Side-chain preferences of a minibinder against a sulfurtransferase

Our target was a sulfurtransferase from Betaproteobacteria, with this sequence: MVEQMDGATVAEARANELAKAVFLDVREPWEFDLARIENSVNIPMSTLVSRVEEVRALQQAADSTSIAPIVVICHHGVRSLQCANFLSKHGLDRLINLSGGIAAWSARVDPTVPQY

The starting design was a minibinder of 80 residues: MEFDLSDMLDDFPIFMYMDEEHGLVYLVEGKKEDGKYYATVKVFDEDKKTQKTLAELVSDSFEEYKKAVKKVLEEYAAQQ

The site on the target had a hydrophobic centre, formed by Met45, Val49 and Phe86. Trp30, Glu31, His75, His76 and Arg79 made up one flank, and Lys89 and His90 another. The binder laid its strands across the centre and reached the flanks with loops.

Every structure here was computed, and every statement about binding was inferred from those models, with nothing measured. Each step tested a mutation against the reference, meaning the best design up to that point.

We began with F44Y, on the binder's third strand, where Phe44 rested against the target's Val49. Against the reference, the F44Y variant tied on predicted affinity, so it was not kept. Tyr44 still met Val49, as the binder's Val25 and Leu27 now did, while Leu27 left the target's Ser46. The extra hydroxyl seemed to matter little as long as the ring remained.

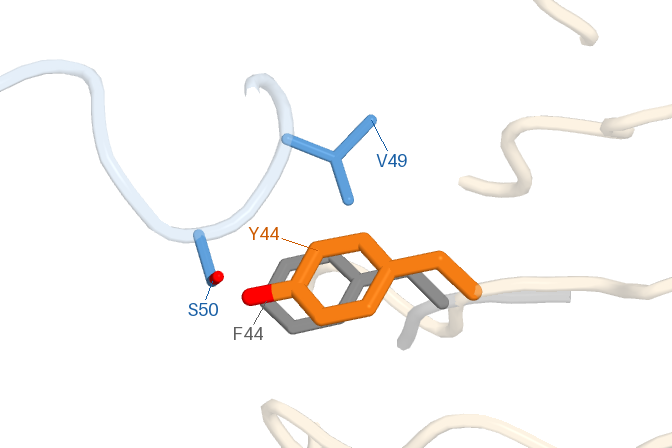
F44Y is shown with the old side chain in gray, the new one in orange, and the target's Val49 and Ser50 in blue. Each close-up shows one of several predicted models, with close polar atoms joined by dashes; the discussion ignores those that don't recur across predictions.

Next came V25L, on the second strand, where Val25 lay against the target's Phe86. Predicted binding under V25L was impaired. The variant could not be placed reliably on the target, so there were no new contacts to read. Leucine is longer than valine and less suited to a strand, and either difference may have counted.

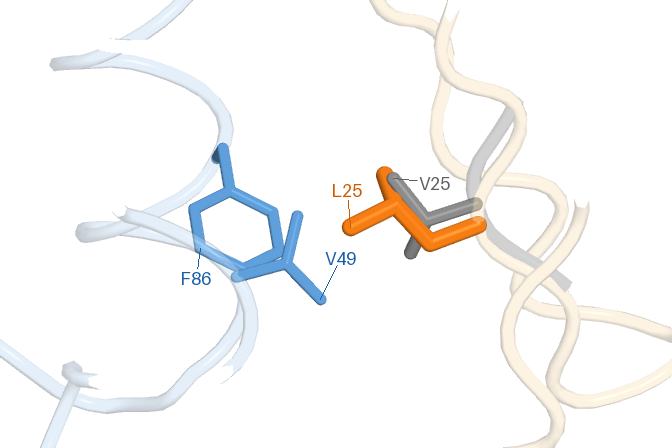
V25L is shown with the target's Val49 and Phe86.

D7M changed a loop aspartate of the binder that only grazed the target's Val78. With D7M applied, binding was expected to be reduced. No dependable complex emerged, and so faint an original contact did not explain the loss.

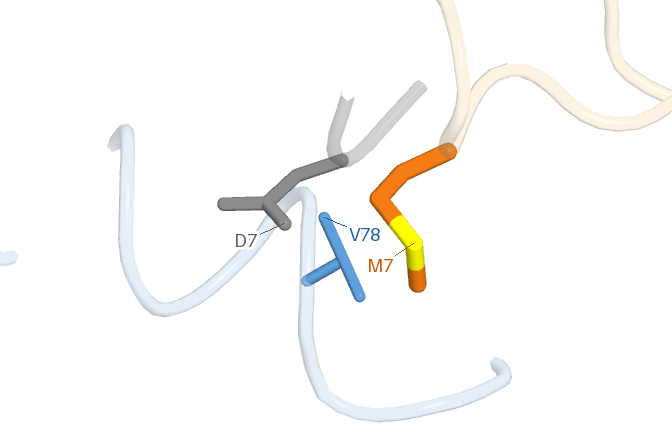
D7M is shown beside the target's Val78.

L9Y replaced a nearby loop leucine that leaned on the target's His76. Once L9Y was introduced, the design became a weaker binder in the prediction. Its position on the target was uncertain, but one possibility is that a broad, rigid ring did not fit where leucine had.

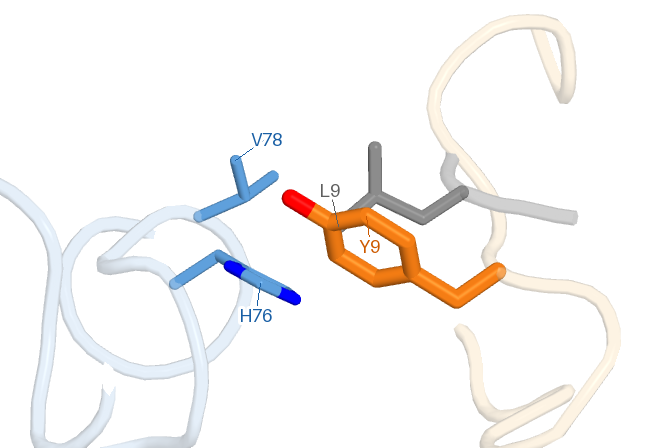
L9Y is shown with the target's His76 and Val78.

V25W returned to the binder's Val25 and its contact with the target's Phe86. After V25W, the computed affinity was lower. The model offered no trustworthy arrangement of the two chains. Since leucine and tryptophan had both lost to valine, room at this position was probably limited.

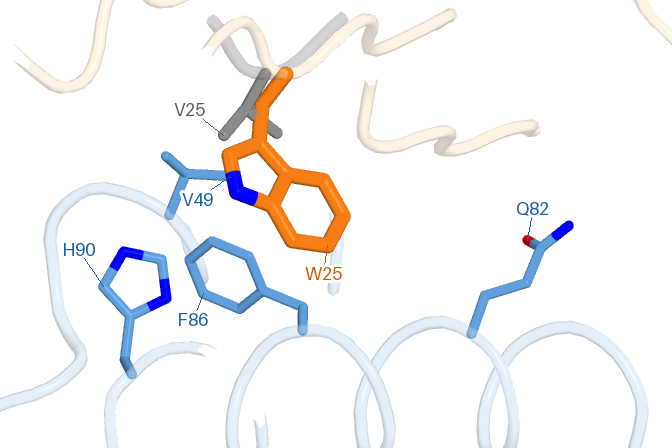
V25W is shown among the target's Val49, Gln82, Phe86 and His90.

D7Y put an aromatic ring in place of the binder's Asp7, at the fringe of the target's Val78. Against the reference, the D7Y variant lost on predicted affinity. Its binding geometry was unresolved. Taken with methionine, the result suggested that this loop position preferred a charged side chain to a greasy one.

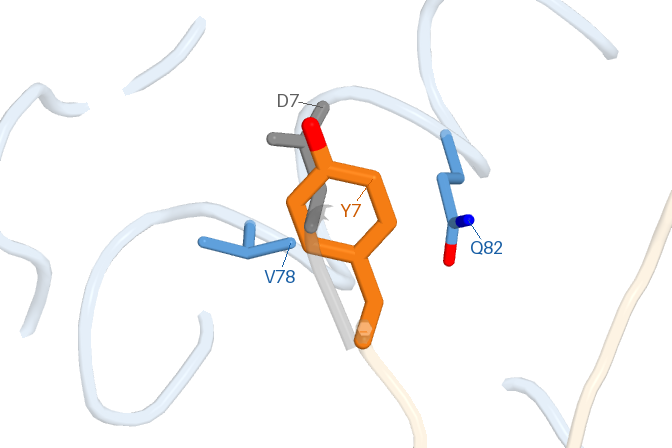
D7Y is shown with the target's Val78 and Gln82.

M18F moved us to the first strand, where Met18 nestled against the target's Asn85, Phe86 and Lys89. Modelled binding under M18F was impaired. No reliable placement was found. Methionine can bend to follow a helix surface, and phenylalanine may have been too stiff to do the same.

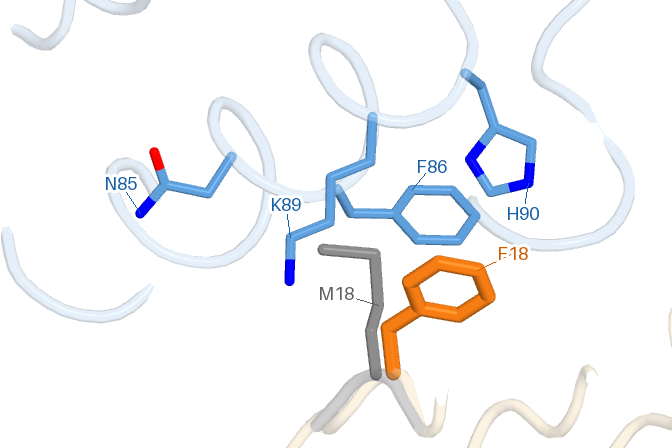
M18F is shown with the target's Asn85, Phe86, Lys89 and His90.

F12D, still on the starting design, replaced a loop phenylalanine that touched the target's Trp30, Glu31, His75 and Arg79. With F12D applied, predicted binding was greatly enhanced, and this variant became the reference. Asp12 gave up the ring's packing and formed a salt bridge with Arg79. Elsewhere the binder's Met16 gained the target's Gln82, its Val25 and Leu27 reached the target's Val49, and Leu27 left the target's Ser46. This largely polar flank apparently valued a complementary charge above broad contact with a ring.

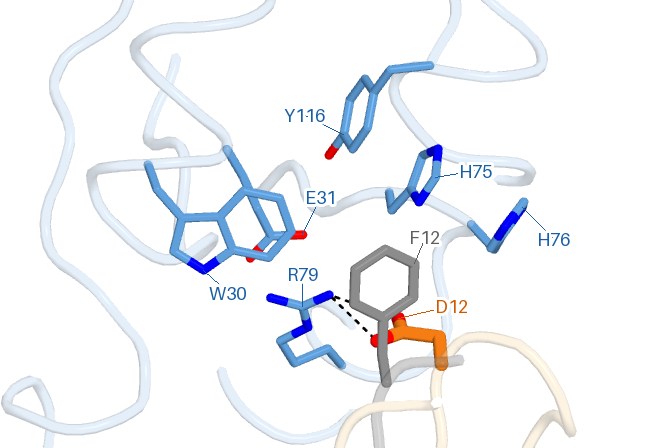
F12D is shown among the target's Trp30, Glu31, His75, His76, Arg79 and Tyr116.

M16L altered a first-strand methionine that lay against the target's Met45, Gln82, Cys83 and Phe86, with a backbone hydrogen bond to Gln82. Once M16L was introduced, the design was predicted to be a weaker binder. Leu16 kept Met45, Gln82 and the hydrogen bond but lost Cys83 and Phe86, and the binder's Leu27 came away from the target's Val49. The shorter, branched leucine probably could not reach as far into the hydrophobic centre.

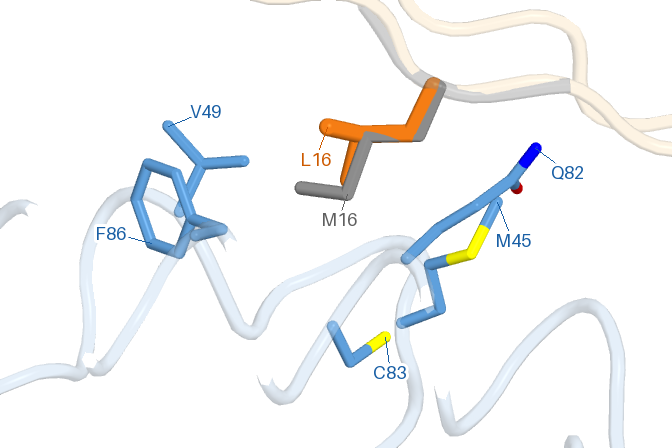
M16L is shown with the target's Met45, Val49, Gln82, Cys83 and Phe86.

F44R exchanged the binder's Phe44, which now covered the target's Val49 and Ser50, for arginine. After F44R, the computed affinity was far lower. The binder had no well-defined position on the target. A flexible, charged side chain was likely a poor substitute for a flat ring over valine.

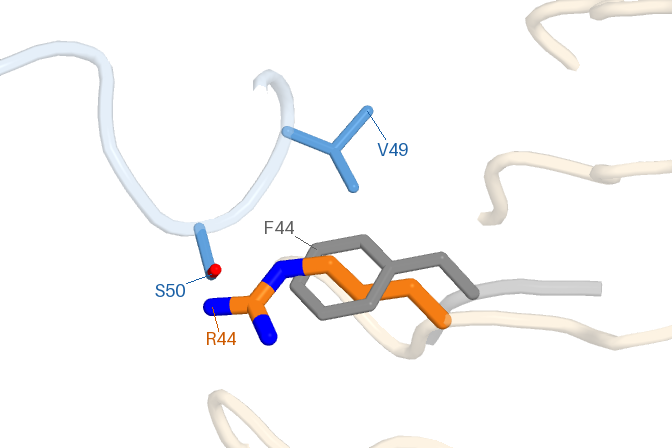
F44R is shown with the target's Val49 and Ser50.

Q51T, on the fourth strand, shortened a glutamine that just brushed the target's Ser46 and Val49. Against the reference, the Q51T variant tied on predicted affinity, and Gln51 stayed. Thr51 made no lasting contact with the target, which suggested that this position contributed little to the interface.

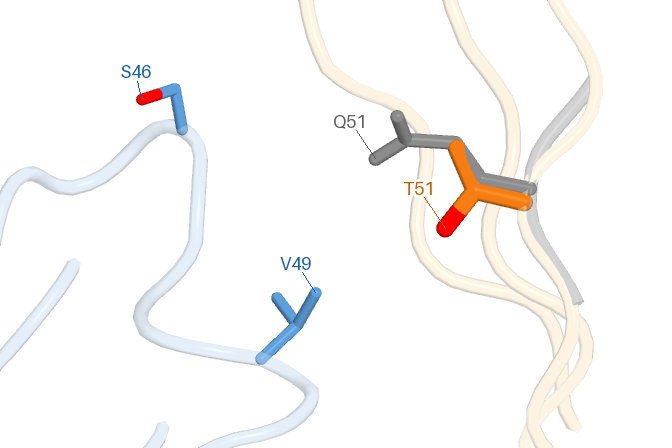
Q51T is shown with the target's Ser46 and Val49.

F44V put a small hydrophobic residue where the binder's Phe44 met the target's Val49 and Ser50. Predicted binding under F44V was severely impaired. The complex could not be modelled with confidence. Valine is nonpolar and comfortable in a strand, so its failure alongside arginine pointed to a need for the size and shape of the ring.

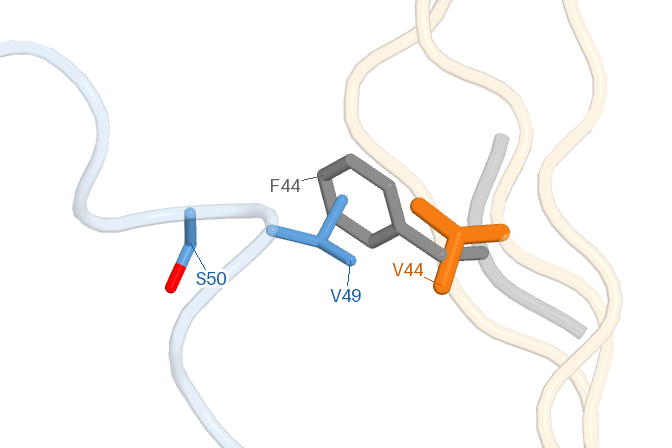
F44V is shown beside the target's Val49 and Ser50.

F15G removed a first-strand phenylalanine that made only glancing contact with the target's Met45 and Gln82. With F15G applied, modelled binding was greatly enhanced, and the mutation joined F12D in the reference. Gly15 was just as marginal a contact, and the binder's Glu29 lost its packing against the target's Ser46, so the contacts did not explain the gain. Removing the ring may have relieved strain within the binder, but that remained a guess.

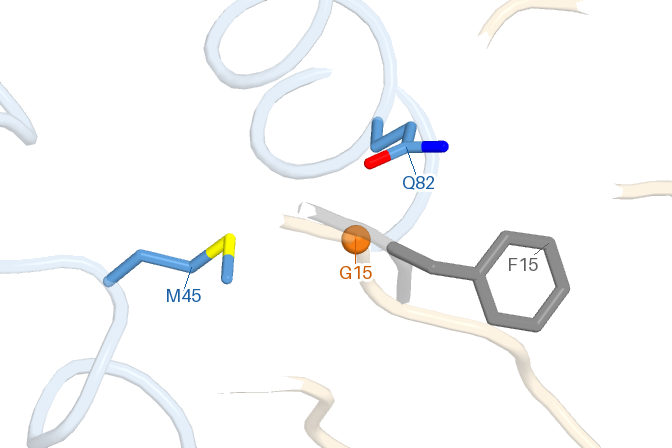
F15G is shown with the target's Met45 and Gln82.

F44Y was then tried in this new background, with the binder's Phe44 still over the target's Val49 and Ser50. Once F44Y was introduced, the design was predicted to bind neither more tightly nor more weakly, and Phe44 stayed. Tyr44 held both contacts, and the binder's Asp11 gained a hydrogen bond to the target's His76. As before, either ring appeared to serve.

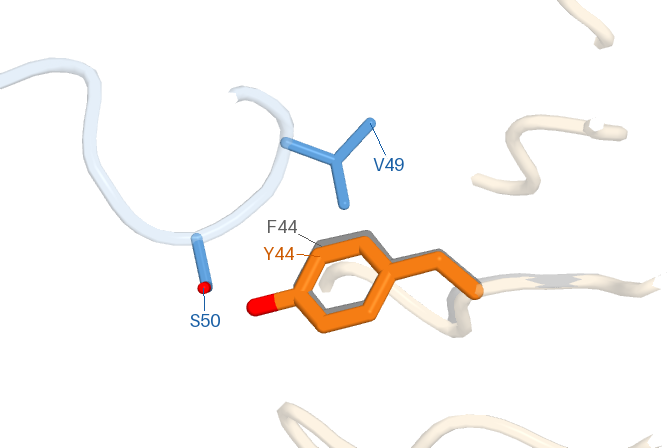
F44Y is shown with the target's Val49 and Ser50.

I14G stripped the side chain from a loop isoleucine that pressed on the target's Met45 and Arg79. After I14G, the predicted affinity was higher, and the mutation was carried forward. Gly14 only skimmed the target's Arg79 and Gln82, but its neighbours did more. The binder's Asp11 packed against the target's His76 and hydrogen-bonded to it, and Asp12 met the target's His75. Less bulk and a freer backbone plausibly let the acidic loop settle against the histidines.

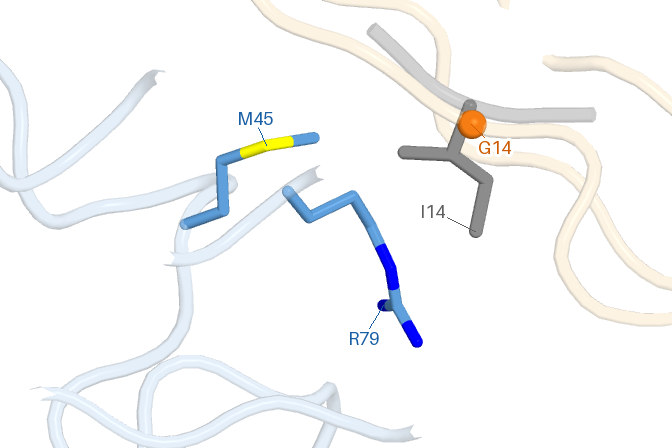
I14G is shown with the target's Met45 and Arg79.

D7K reversed the charge of the binder's Asp7, which still scarcely reached the target's Val78. Against the reference, the D7K variant tied on computed affinity and was set aside. Lys7 touched Val78 just as lightly, and the binder's Asp12 lost its contact with the target's His75. The sign of the charge seemed unimportant here. That fitted a general preference for charged residues, although methionine and tyrosine had been tested in a different background.

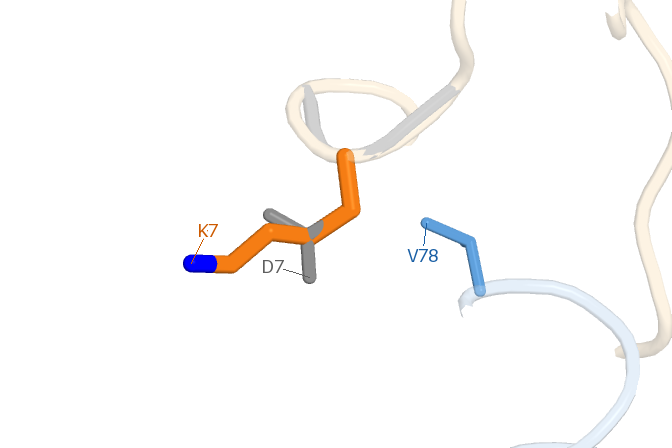
D7K is shown beside the target's Val78.

G14D added a carboxylate at the binder's Gly14, which lay at the edge of the target's Arg79 and Gln82. Predicted binding under G14D was severely impaired. Yet Asp14 packed against the target's Met45 and Arg79 and formed a salt bridge with the arginine. The binder's Asp12 gained a hydrogen bond to the target's His75, while Asp11 lost its packing on the target's His76. These contacts did not account for so large a loss. A side chain here may have crowded the loop, as isoleucine perhaps had, with the added cost of holding a charge against methionine.

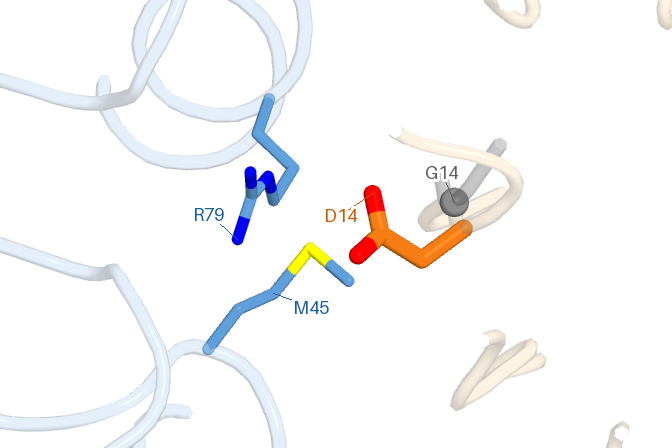
G14D is shown with the target's Met45 and Arg79.

The best design overall was F12D+F15G+I14G, which was predicted to bind far better than the start: MEFDLSDMLDDDPGGMYMDEEHGLVYLVEGKKEDGKYYATVKVFDEDKKTQKTLAELVSDSFEEYKKAVKKVLEEYAAQQ

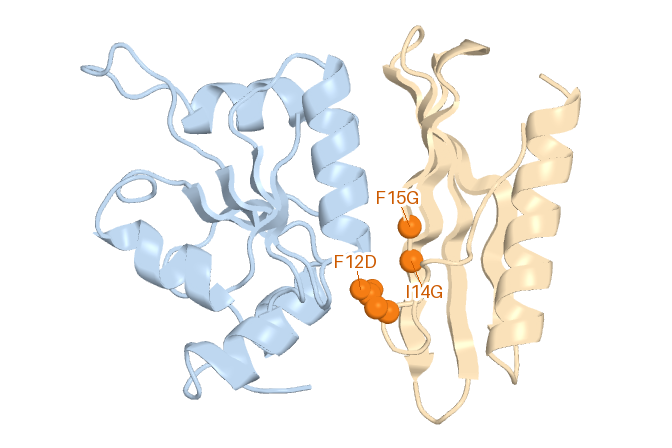
The whole complex is shown with the target in pale blue, the binder in pale orange, and the positions of F12D+F15G+I14G as orange spheres.

So what did this target want from a binder? Over its hydrophobic centre, the predictions favored side chains of particular shapes. Binder position 16 called for a methionine long enough to reach the target's Cys83 and Phe86, and position 18 for a methionine along the target's helix. Position 25 suited a compact valine against the target's Val49 and Phe86, and position 44 an aromatic ring, phenylalanine or tyrosine, over the target's Val49 and Ser50.

On the flank around the target's His76 and Arg79, the predictions favored leucine at binder position 9, aspartate at 12 to pair with the arginine, and glycine at 14 and 15. On the other flank, the binder's Glu20 formed a salt bridge with the target's Lys89, and its Glu46 a hydrogen bond with the target's His90, though neither was varied.

The changes to avoid, by these predictions, were added bulk at binder positions 9, 18 and 25, leucine at 16, arginine or valine at 44, and probably greasy residues at 7. Aspartate at 14 belonged with them despite its salt bridge, because the models favored meeting the target's Arg79 from position 12 and leaving position 14 without a side chain.